# Fitting a helical minibinder to HxlR

This site on HxlR, a bacterial helix-turn-helix transcriptional activator, poses a mixed chemical problem. Exposed tyrosine, methionine and proline side chains lie among basic and polar groups, so a binder has to cover greasy patches without stranding the charges beside them.

Target sequence: MKCEKNQFNCPVEATLSLIGGKYKPLILWHLIDHPLHYMELQRLIPNATPKMLSQQLHDLENNGMIHREVIPEKPPKTVYSLTPFGQSIVPILDAMCQWGNNYLDGLDVQPPCCQSRK

Starting minibinder, 94 residues: GLSAEEEEELEAEYRMEEVKYNRRAFREDIRENKEELAAAEAALAEEESEEVEEEIEQLKDYIEMDSYTLEELKEDYKELKELYEELKRRRRQQ

Every structure and effect described here comes from computational prediction, not measurement. Each round modifies the baseline, meaning the best design so far. HxlR residues are marked "target", and all others belong to the binder.

## Helix 2 at target H58, helix 1 at target R43

Round 1 combines Y62L and D66N on helix 2. Y62 rests against target H58 and hydrogen-bonds to target N62, while D66 hydrogen-bonds to target H58. In the prediction, the pair seems to hurt binding. No reliable pose emerges, so contacts cannot tell us which substitution is responsible, and the starting design stays.

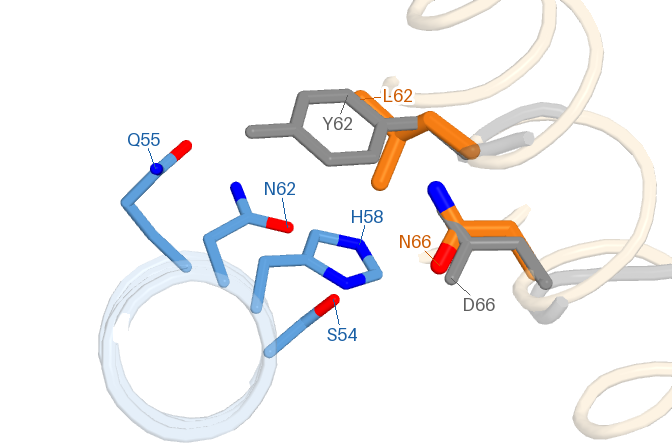
Y62L and D66N are overlaid on the earlier pose near target H58 and N62, with old side chains gray, new ones orange and target residues blue. Throughout, dashed lines are the polar contacts of just the one model drawn; a bond that most other predictions lack is treated as absent in the text.

Round 2 makes E11D and Y14Q on helix 1. E11 forms a salt bridge with target R43, and Y14 has no consistent partner. With both made, the binder is predicted to grip more tightly, and this becomes the baseline. D11 keeps the bridge and Q14 stays out of contact, while D66 gains a hydrogen bond to target S54 and E71 meets target P76. The binder may settle a little differently, but neither substitution can take sole credit.

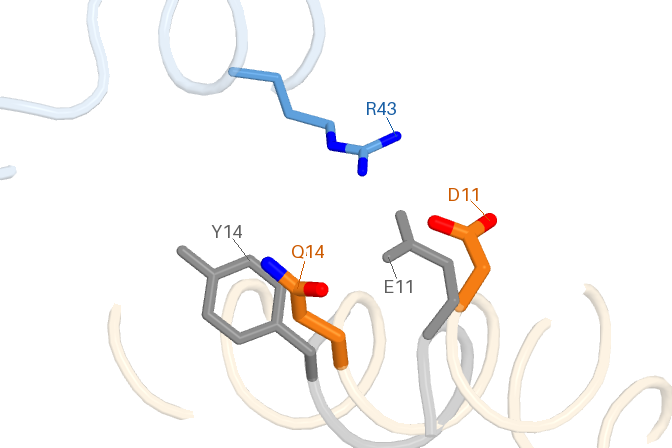
E11D and Y14Q are shown with target R43.

Round 3 pairs E18R with D66L. E18 bridges to target R43, and D66 hydrogen-bonds to target S54 and H58. The variant is expected to fall far short of the baseline. It cannot be placed with confidence, though reversing a charge beside arginine and removing a hydrogen-bond acceptor are both plausible costs.

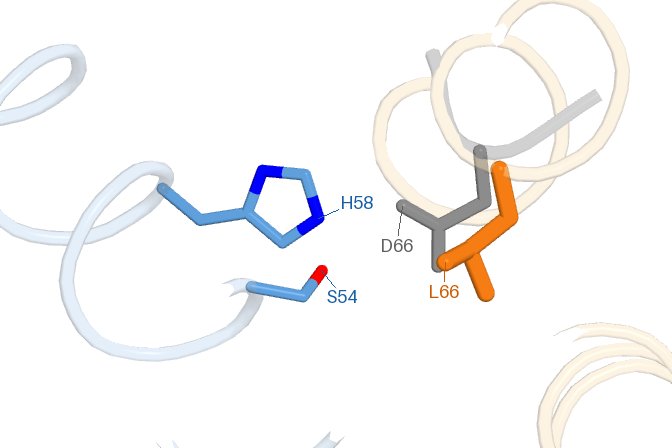
D66L is overlaid on the earlier pose beside target S54 and H58.

## Target Y38 and the P75 to T78 stretch

Round 4 tries N22Q and E72W. N22, on helix 1, hydrogen-bonds to target Y38 and nestles among target Y38, M39, Q42 and P50. E72, on helix 2, lies along target K77 and hydrogen-bonds to the backbone of target T78. Predicted affinity drops sharply, with no dependable pose. Larger side chains may fit these polar contacts poorly.

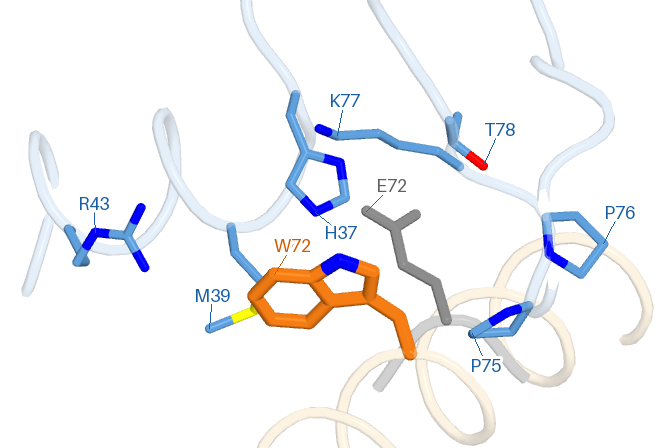
E72W is shown with target H37, K77, T78 and their neighbors.

Round 5 introduces E71F and E75R on helix 2, where the glutamates touch target P76 and P75, respectively. The modelled complex appears less stable than the baseline. R75 keeps its proline contact and hydrogen-bonds to the backbone of target P76, but F71 finds no lasting partner. An unused aromatic ring may outweigh the extra bond.

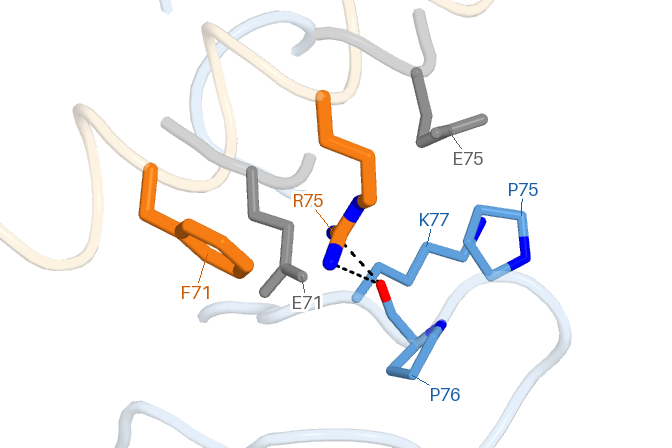
E71F and E75R are shown with target P75, P76 and K77.

## Helix 2 at target H58 and N62

Round 6 revisits Y62L, now with E85A. Y62 contacts target H58 and N62, while E85, farther along helix 2, makes no regular contact. The variant performs far better than the baseline in the prediction, and both substitutions carry forward. L62 still leans on target H58, and Q58 now hydrogen-bonds to target N62, perhaps because the smaller leucine leaves it room. This casts suspicion on D66N in round 1, although the backgrounds differ and Y62L is not isolated.

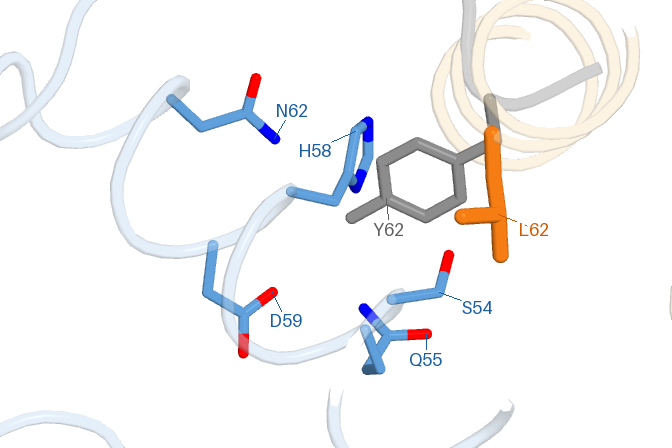
Y62L is shown among target Q55, H58, D59 and N62.

## Around target Y38, P50 and V70

Round 7 combines E18R and N22P, changing a salt-bridge partner of target R43 and the asparagine bonded to target Y38. Computed binding seems to suffer badly. R18 only grazes target M39, and D11 and R15 also lose target R43. P22 touches target M39 and P50 but loses the hydrogen bond. Charge repulsion and proline's distortion of the helix could both contribute.

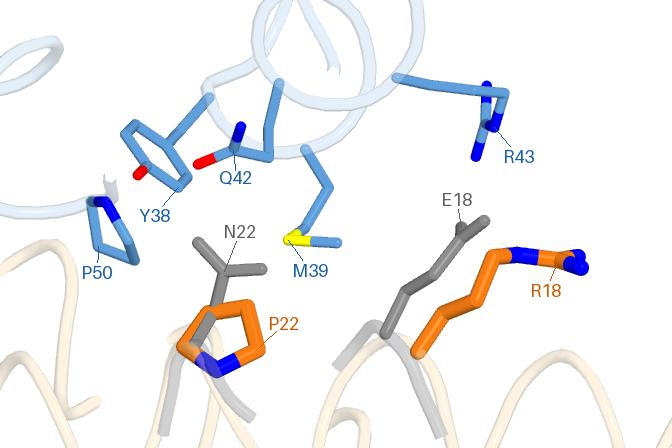
E18R and N22P are shown with target Y38, M39, R43 and P50.

Round 8 makes F26V and Y68F. F26, on helix 1, covers target Y38, P50 and S54, and Y68, on helix 2, touches target V70. The binder is predicted to hold on much more loosely than the baseline. F68 retains its contact, whereas V26 scarcely reaches target Y38 and P50, making the short valine the likelier cause.

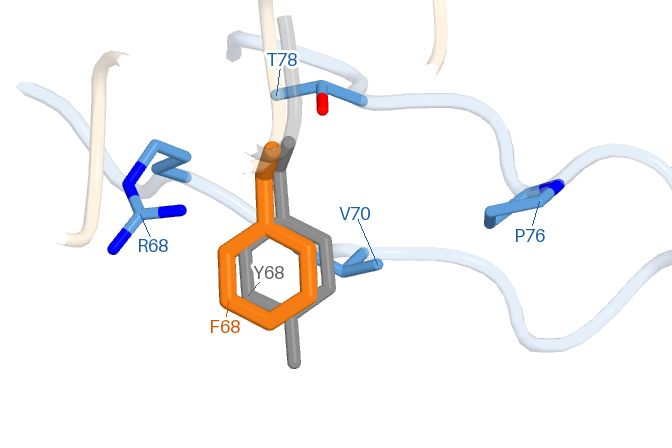
Y68F is shown with target R68, V70, P76 and T78.

Round 9 tests Y68D alone, replacing the ring beside target V70. The variant is expected to roughly equal the baseline, which stays unchanged. D68 forms a salt bridge with target R68, apparently an even trade for the lost packing.

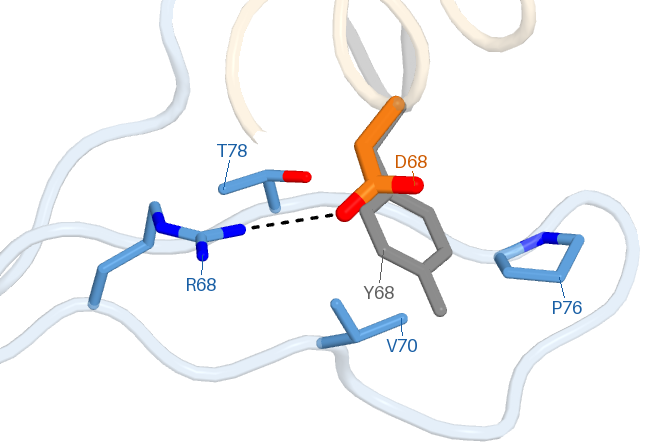
Y68D is shown with target R68, V70, P76 and T78.

Round 10 tests F26L alone, replacing the ring over target Y38, P50 and S54. Predicted affinity is about maintained, and F26 stays. L26 still reaches target Y38 and P50, suggesting that sufficient hydrophobic bulk can stand in for an aromatic ring here.

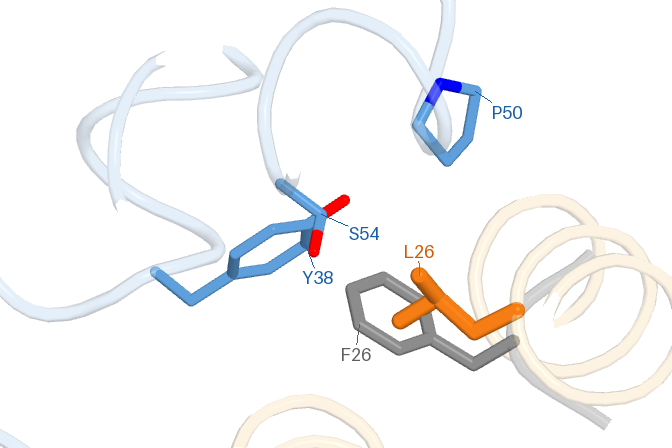
F26L is shown with target Y38, P50 and S54.

Round 11 pairs F26A with E72L, changing that same ring and the glutamate at target K77 and T78. The modelled complex appears far less stable than the baseline, and its pose is uncertain. Alanine probably leaves the patch uncovered, and leucine's side chain cannot hydrogen-bond to the target backbone.

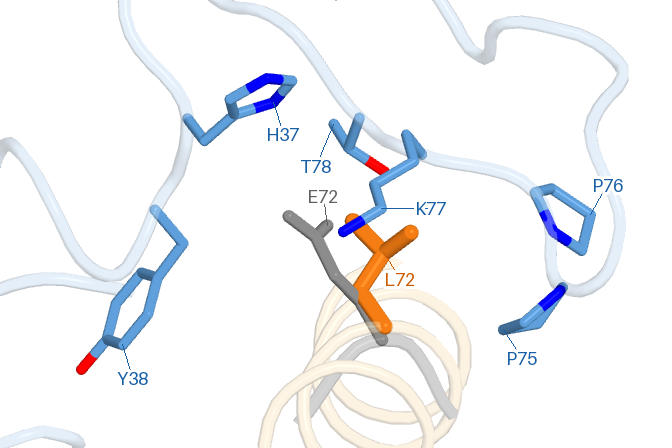
E72L is overlaid on the earlier pose near target H37, K77 and T78.

## Helix 1 from target R43 to K51

Round 12 makes R15I. R15 lies against target R43 despite their shared positive charge. The variant's predicted performance is far worse than the baseline's. The binder adopts a different pose, with I15 against target Q55. Arginine's long side chain may help set the docking position, so an apparent charge clash is not necessarily worth removing.

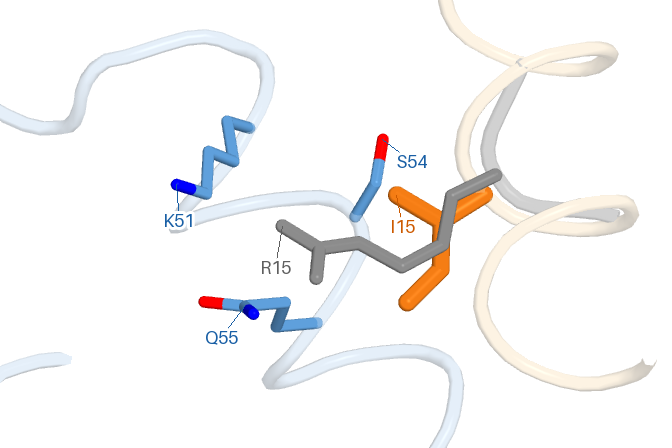
R15I is shown near target K51, S54 and Q55, with the old binder overlaid on the variant's pose.

Round 13 combines F26P and D29E. F26 covers the patch around target Y38, and D29 touches target K51. The pair seems to damage predicted binding severely and leaves no trustworthy pose. Proline likely sacrifices both packing and helix geometry, though the effect of D29E cannot be separated.

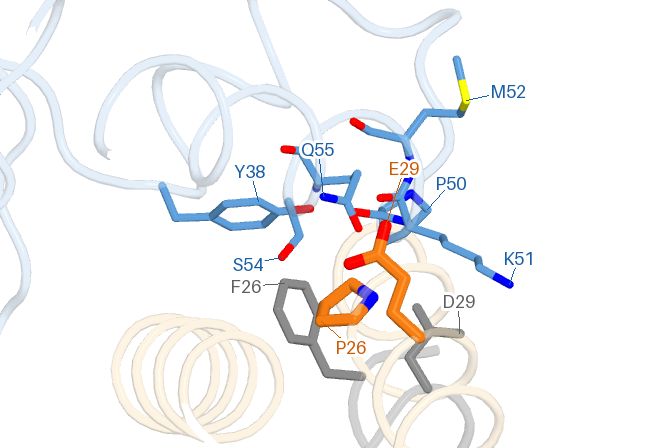
F26P and D29E are overlaid on the earlier pose near target Y38, P50 and K51.

Round 14 tries D29I alone, again at the contact with target K51. The binder is predicted to grip more tightly, and I29 joins the baseline. It rests on both target P50 and K51, although a salt bridge between D76 and target K77 disappears. The proline ring and lysine's hydrocarbon stem probably offer a good surface for a nonpolar side chain.

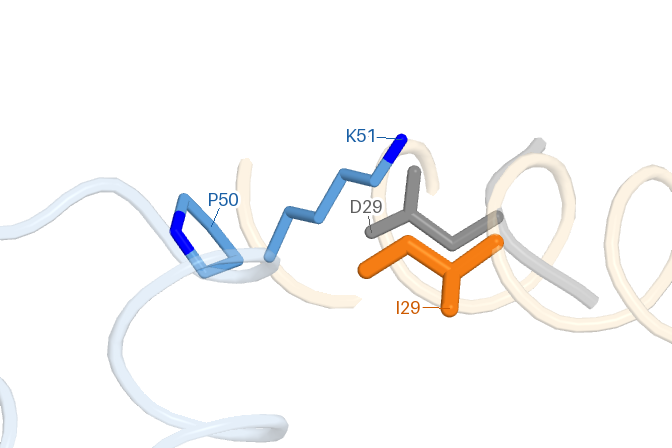
D29I is shown with target P50 and K51.

## Both helices across target M39, R43 and H58

Round 15 makes N22T and F26L. N22 hydrogen-bonds to target Y38 and touches target M39 and Q42, while F26 spans target Y38, P50 and S54. The variant is expected to fall short of the baseline. T22 packs without the hydrogen bond, L26 has no steady partner, and E72 loses a bond to target H37. Leucine's adequacy at 26 may therefore depend on its neighbors.

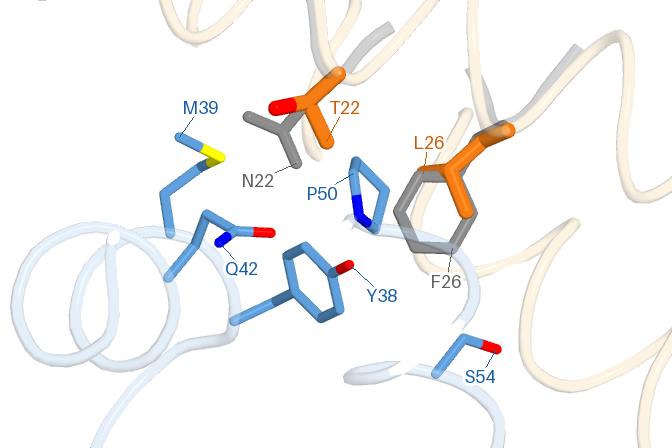
N22T and F26L are shown with target Y38, M39, P50 and S54.

Round 16 pairs R15Q, beside target R43, with L73Y, where helix 2 touches target M39. Predicted affinity decreases. Y73 reaches target Y38 and M39, but V19 loses target M39 and N22 loses its hydrogen bond. Q15 merely brushes target R43, and the D11 bridge is gone. The tyrosine may crowd its neighbors while glutamine loosens the charged cluster.

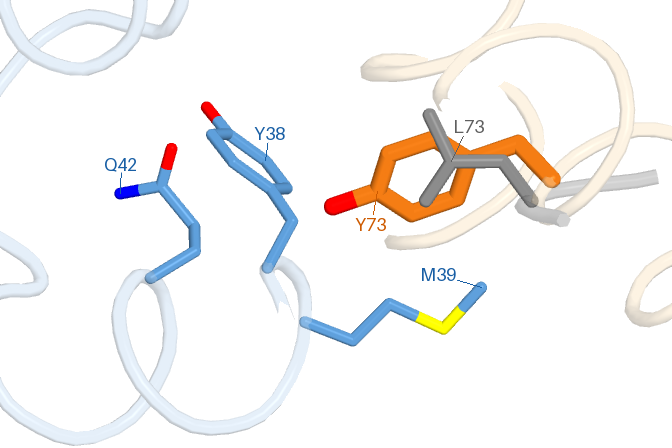
L73Y is shown with target Y38, M39 and Q42.

Round 17 combines R15E and L62F, at the contacts with target R43 and H58, respectively. The modelled complex appears much less stable than the baseline. F62 keeps its contact, but E15 hardly meets target R43, the D11 bridge breaks, and F26 and I29 both leave target P50. Either substitution could be shifting helix 1.

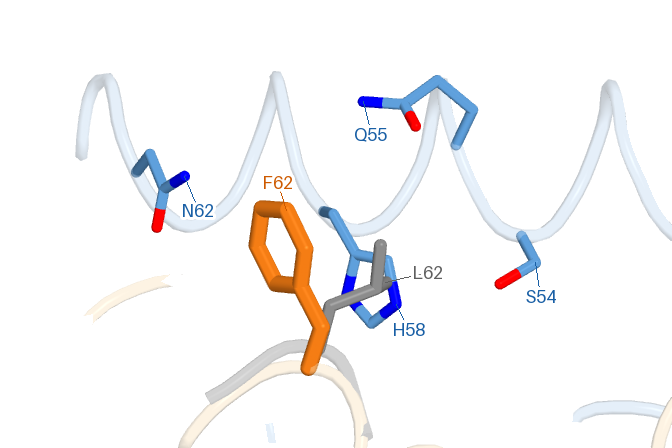
L62F is shown with target S54, Q55, H58 and N62.

## The interface as a whole

The best design comes from round 14. It carries E11D, Y14Q, D29I, Y62L and E85A, and it is predicted to bind far better than the start, with a confidently modelled interface.

Final sequence: GLSAEEEEELDAEQRMEEVKYNRRAFREIIRENKEELAAAEAALAEEESEEVEEEIEQLKDLIEMDSYTLEELKEDYKELKELYAELKRRRRQQ

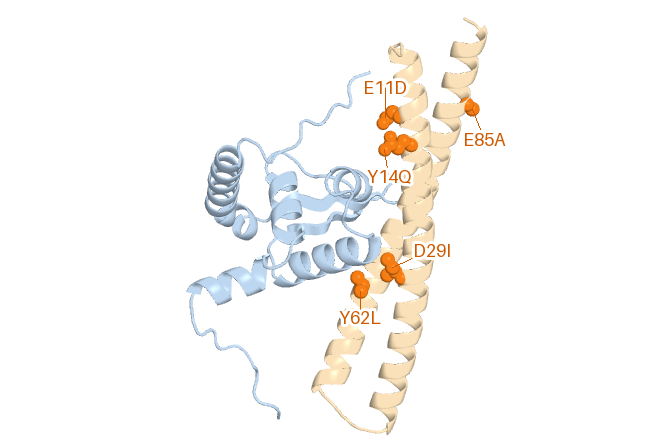
The whole final complex has the target in pale blue and the binder in pale orange, with side chains that differ from the start as orange spheres.

On helix 1, the predictions favor acids at 11 and 18 around target R43, with R15 retained between them. They favor N22 for its hydrogen bond to target Y38, a large hydrophobe such as phenylalanine at 26, and isoleucine at 29 over target P50 and K51.

On helix 2, the favored design sets L62 against target H58 and L73 against target M39, while Q58, D66 and E72 supply hydrogen bonds. Position 68 accepts either a packing ring or an acid that pairs with target R68.

The predictions argue against replacing R15, reversing the charge at 18, putting proline into helix 1, shrinking 26 below leucine, or making 66 or 72 hydrophobic. Apart from R15I, those warnings rest on paired substitutions, so the blame on any single position is an inference.